# Minibinder variants against a clostridial general stress protein

The target was the general stress protein FMN-binding split barrel domain-containing protein from Clostridia.

Target sequence: MERKASEIQKQRIKEIESAADRLVGKCKIMFVSSVNENGYPRTCCVSKLKDAGFRDLVFVTSKRSEKQGKAKHFEANSKASICFQDGGDSLTLVGEVNFITDRAEMQNLWNENDKTFFPKGIDDSKIRFVHFHTLEATFWINHKFRTVKYK

Starting binder: QKWEKKRIPSFDEFMSALSEEQKARFRSFFGDDLDENFDFRKIFKDDDEEDEDEDEDGGVYFYHPV

Structures and binding changes were all predicted by computation, and none was checked by measurement.

1. The first variant made the swaps W3F/D33E, in strand 1 and helix 2 of the binder. The starting design served as the reference and could not be placed reliably on the target, so its contacts were unknown. Predicted affinity stayed about level. The variant's placement was also uncertain, and neither swap was kept.

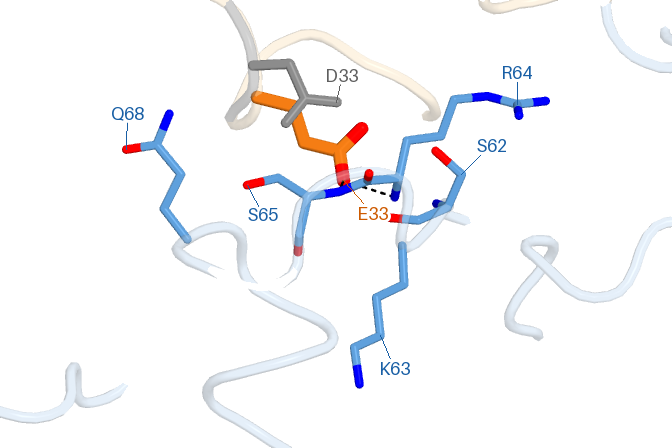
D33E near target S62, K63, R64, S65 and Q68, with the old side chain gray, the new one orange and target residues blue. Only one of the repeated predictions is pictured each time, with dashes for its possible hydrogen bonds; the text counts only contacts that most of the models share.

2. E21R/A24K put positive side chains at two helix 2 positions with no known target partners. The variant was less likely to bind, by the model, and was dropped. It had no dependable binding geometry either, so contacts could not explain the decline.

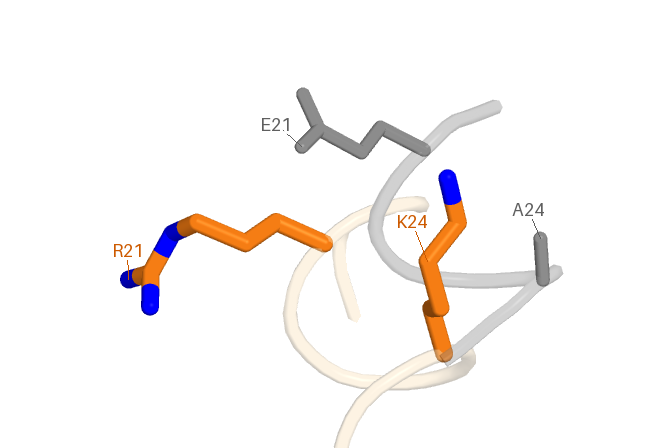
E21R/A24K, with the old binder laid onto the new pose and no target residue near enough to draw.

3. F29I exchanged an aromatic ring in helix 2, its contacts likewise unknown, for a smaller, branched hydrophobic side chain. The calculation showed no clear preference. The binder's position remained unsettled, and the starting design stayed the reference.

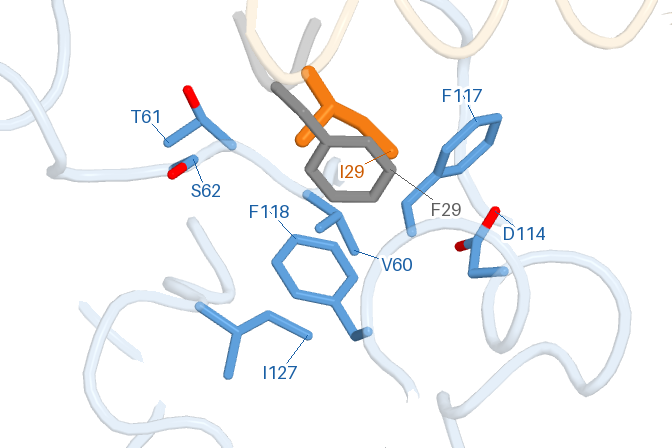
F29I with target V60, T61, S62, D114, F117, F118 and I127.

4. I43Q/K45Q replaced a hydrophobic and a basic loop residue, neither with assignable contacts, with neutral, polar glutamines. The pair was computed to be roughly neutral. Again no reliable complex emerged, and the swaps were set aside.

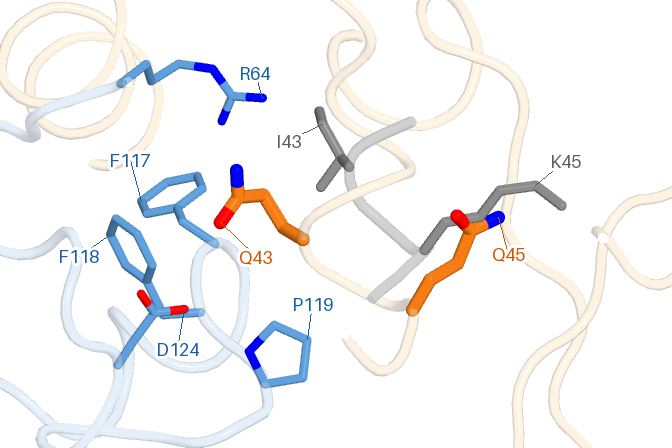
I43Q/K45Q with target R64, F117, F118, P119 and D124, the old binder laid onto the new pose.

5. P9S/F29I combined a loop swap with the isoleucine of variant 3, still with no known contacts for the old residues. Predicted affinity rose sharply, and this variant became the reference. The binder now had a defined position, with its I29 against target T61, F117 and F118 and a backbone hydrogen bond to T61. Binder S9 made no consistent contact. Since F29I alone had changed little, P9S appeared to be needed, either by itself or together with F29I. Removing proline's backbone constraint may have let the binder adopt a better-fitting shape.

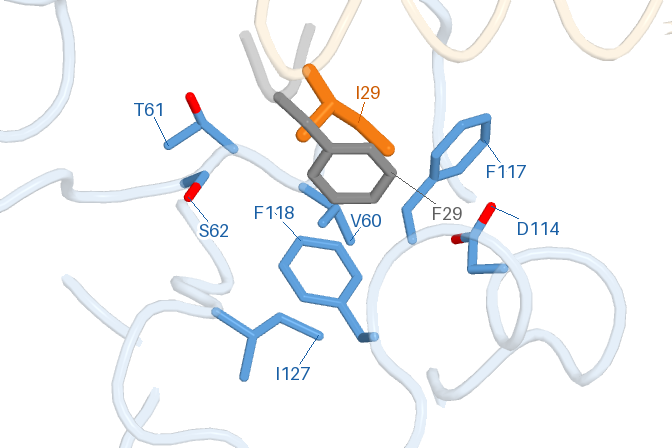
F29I among target V60, T61, S62, D114, F117, F118 and I127.

6. D33S/E49A removed two binder acids: D33 in helix 2, which lay against target R64, and E49 in a loop, which formed a salt bridge with target K120. Modelled binding hardly moved, and the reference stood. Binder S33 only grazed target S62, S65, Q68 and G69, while A49 had no lasting partner. The salt bridge seemed dispensable, as ion pairs exposed to water often are.

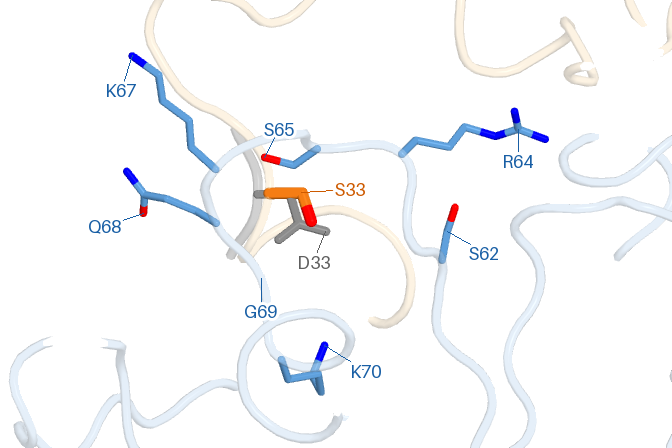
D33S with target S62, R64, S65, K67, Q68, G69 and K70.

7. A24I/D33E enlarged two helix 2 residues, of which A24 had brushed target S47 and D33 had rested on target R64. The pair was predicted to strengthen binding and was carried forward. Binder I24 made only glancing contact with target I29 and S47, while E33 lay against target S62 and R64 and hydrogen-bonded to the R64 backbone. Glutamate's longer reach or greater helix propensity may have helped, but the effects of the two swaps were not separated.

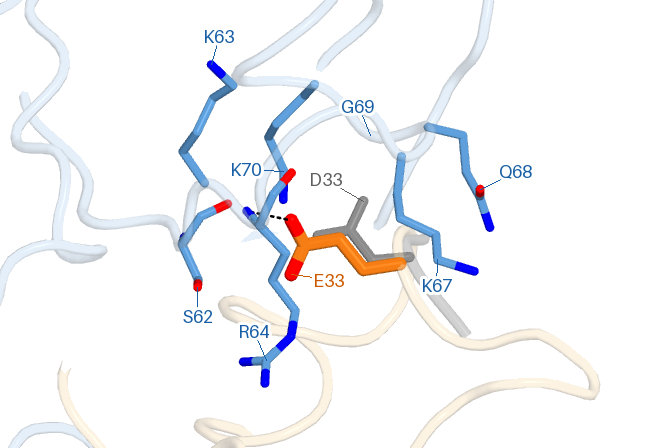
D33E beside target S62, K63, R64, K67, Q68, G69 and K70.

8. I29Y/E52D changed a helix 2 residue and a loop residue. Binder I29 had touched target T61, S62, F117 and F118, whereas E52 had no regular partner. The variant was about as likely to bind as the reference, by the model, and was not kept. Binder Y29 met target V60, D114, F117 and F118, with a hydrogen bond to D114 and a backbone-to-backbone one with S62, and binder D52 stayed free. Binder E33 gained a backbone hydrogen bond to target Q68, while binder R25 lost its packing with target F117. The site apparently had room for tyrosine, with gains and losses perhaps cancelling.

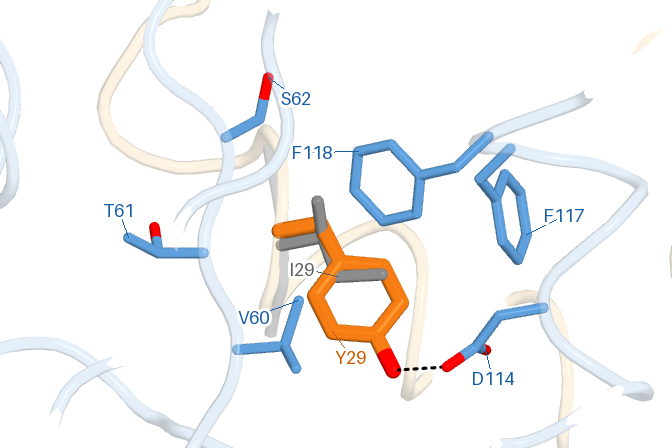
I29Y with target V60, T61, S62, D114, F117 and F118.

9. F14I/R25M altered two binder residues that leaned on target F117, one from helix 1 and one from helix 2. R25 also formed a salt bridge with target D114. The calculation strongly disfavored this variant, and it was dropped. The binder could no longer be placed with confidence. Loss of the aromatic packing, the charge pair or both may have undone the interface around target F117.

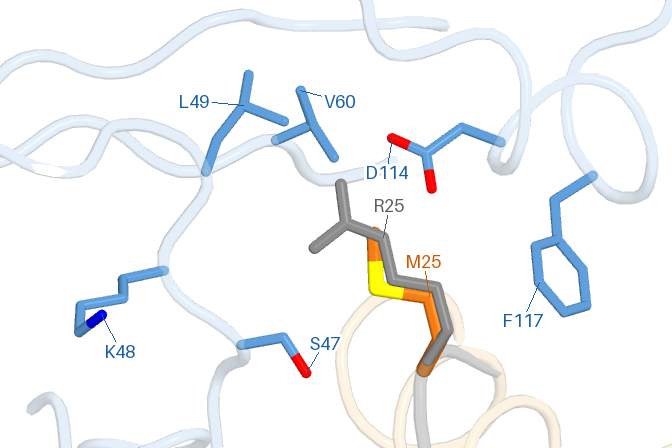
R25M with target S47, K48, L49, V60, D114 and F117.

10. F44N replaced a loop phenylalanine that only skimmed target T116 and P119. The swap was computed to be favorable and entered the reference. Binder N44 settled against target P119, and binder I29 picked up target V60, although both I29 and R25 lost their packing with target F117. These mixed changes offered no clear explanation. A small polar residue may have suited the loop better than a large ring that found little to cover.

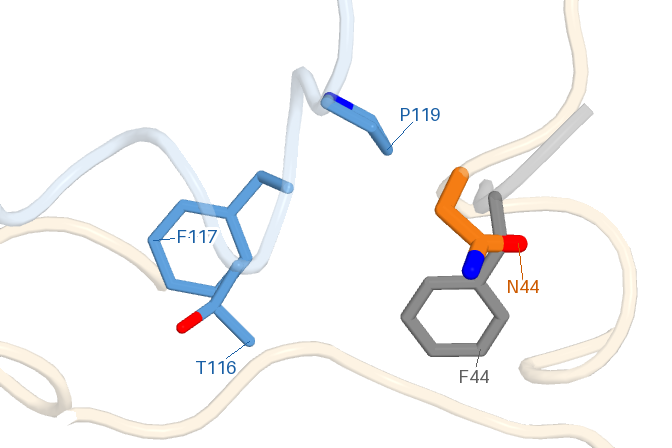
F44N next to target T116, F117 and P119.

11. E49W put a bulky aromatic at a loop position whose glutamate now made only light contact with target K120. Predicted affinity was essentially unchanged, and the reference was retained. Binder W49 lay across target P119 and K120, but the added contact brought no evident benefit. Together with variant 6, this suggested a tolerant position at the margin of the interface.

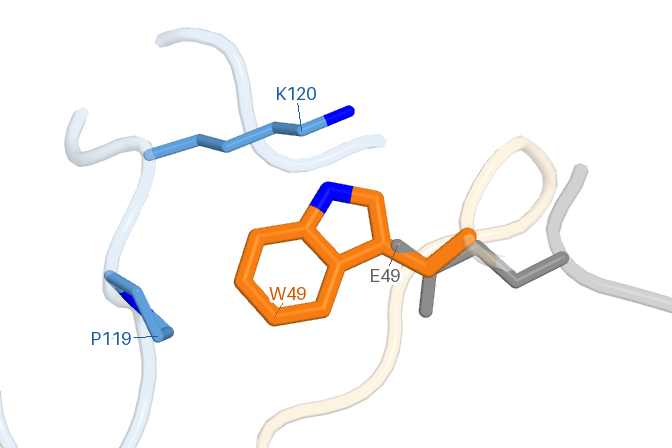
E49W next to target P119 and K120.

12. W3F/R27L changed binder W3, which rested on target E112 and K115 from strand 1, and binder R27, which rested on target C45 from helix 2. The pair was predicted to weaken binding and was not adopted. F3 kept both partners, but L27 scarcely reached C45. Binder D32 lost its backbone hydrogen bond to target R42 and binder Y63 came away from target K115 and P119, although binder I29 gained a backbone hydrogen bond to target T61. Either smaller side chain could have loosened the neighboring contacts.

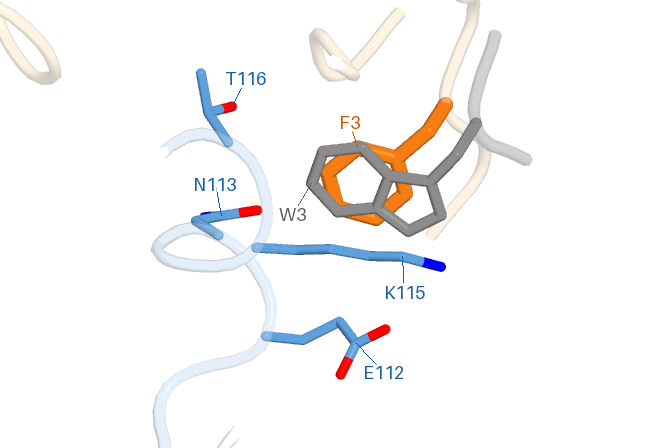
W3F with target E112, N113, K115 and T116.

13. S28E lengthened a helix 2 residue and gave it a charge. The serine had nestled against target V46 and S47, hydrogen-bonding to the S47 backbone and, through its own backbone, to target K70. Predicted affinity fell steeply, so serine stayed. Binder E28 preserved those contacts and even added a hydrogen bond to S47, but binder R27, I29 and D32 lost their packing with target C45, V60 and C44, respectively. Glutamate was probably too large for this close approach and shifted the helix away from the target's strands.

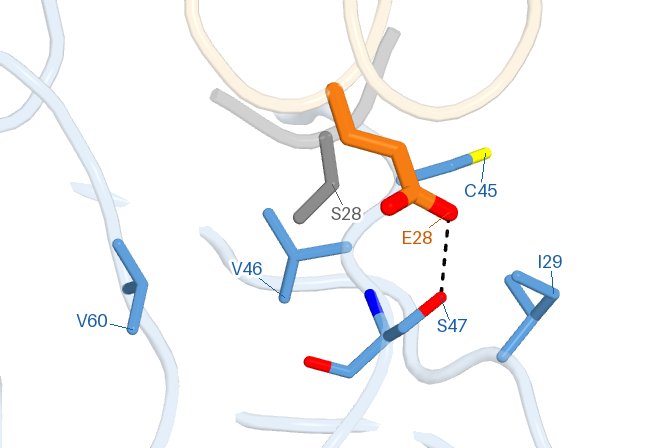
S28E with target I29, C45, V46, S47 and V60.

14. E33K reversed the charge of a helix 2 residue that lay along target R64 and S65 and hydrogen-bonded to their backbone. The calculation neither favored nor disfavored it, and E33 remained. Binder K33 hydrogen-bonded to target T61 and the S62 backbone and touched S62, R64 and K67, but came near the like charge of target K70. Binder I29 regained target F117, while binder F30 lost target R64. The new contacts may have offset the repulsion, and the position did not seem to require a particular charge.

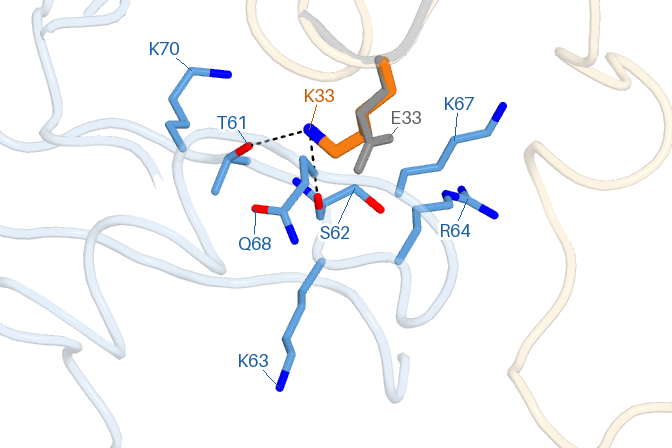
E33K with target T61, S62, K63, R64, K67, Q68 and K70.

15. R27L/N44P replaced the helix 2 arginine that contacted target C45 and the loop asparagine that contacted target P119. The combination was computed to be unfavorable and was discarded. Binder P44 still met P119, and binder I29 gained a backbone hydrogen bond to target T61, but L27 again made only faint contact with C45. R27L was shared with variant 12 and was thus the likelier cause, though a cost from stiffening the loop with proline could not be excluded.

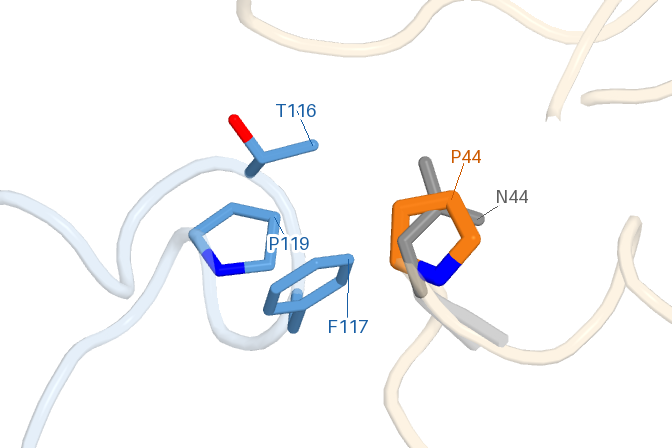
N44P next to target T116, F117 and P119.

16. F14I/R27Y changed the helix 1 residue lying on target F117 and the helix 2 residue lying on target C45. The variant was far less likely to bind, by the model, and the reference stood. Binder I14 had no stable target contact, and Y27 only brushed C45. Binder W3 moved from target E112 to T116, binder D32 lost its bond to target R42, and target F117 lost binder I43 while gaining binder I29 and N44. Both variants containing F14I suffered large predicted losses, which suggested that the ring mattered, although that swap was never tested alone.

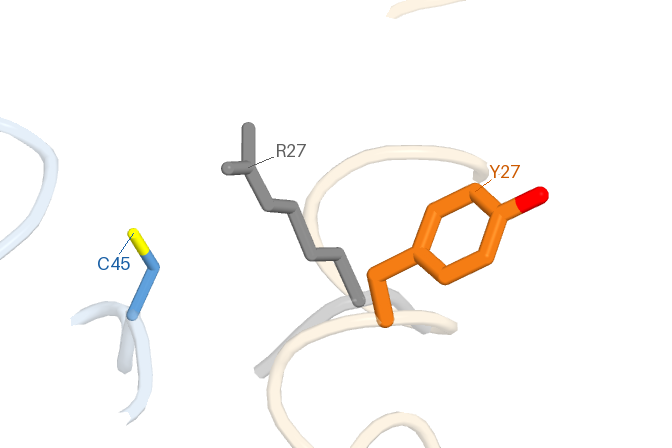
R27Y next to target C45.

The best design overall was variant 10, which carried P9S/A24I/F29I/D33E/F44N. It was predicted to bind far better than the starting design, and its interface was modelled with confidence.

Final binder: QKWEKKRISSFDEFMSALSEEQKIRFRSIFGDELDENFDFRKINKDDDEEDEDEDEDGGVYFYHPV

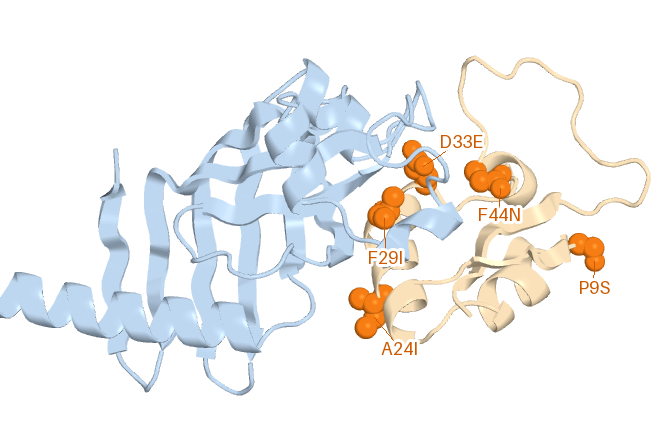
The whole final complex, with the target pale blue, the binder pale orange and side chains that differ from the start as orange spheres.

The predictions favored a binder that surrounded target F117 and F118 with hydrophobic side chains. Binder F14, L18, F26, F30 and I43 met F117, while binder I29 and F30 met F118, and tyrosine was also tolerated at 29. An aromatic at 14 and an arginine at 25, paired with target D114, appeared worth preserving, although the evidence came from double swaps. Outside this core, binder W3, F62 and Y63 covered the target's surface around E112, K115 and T116, and binder D46 and D47 paired with target K120 and K126.

Along binder helix 2, the calculations preferred a small serine at 28 against target V46 and S47, and apparently arginine at 27 against target C45. Binder D32 formed a salt bridge with target K70 but was never varied. Position 33 accepted a long polar side chain of either charge. In the binder's loops, the model favored serine over proline at 9, at least alongside I29, and asparagine over phenylalanine at 44, while position 49 mattered little. The predictions argued most strongly against glutamate at 28 and against combinations that removed the F14 ring, and every variant that replaced R27 was also disfavored.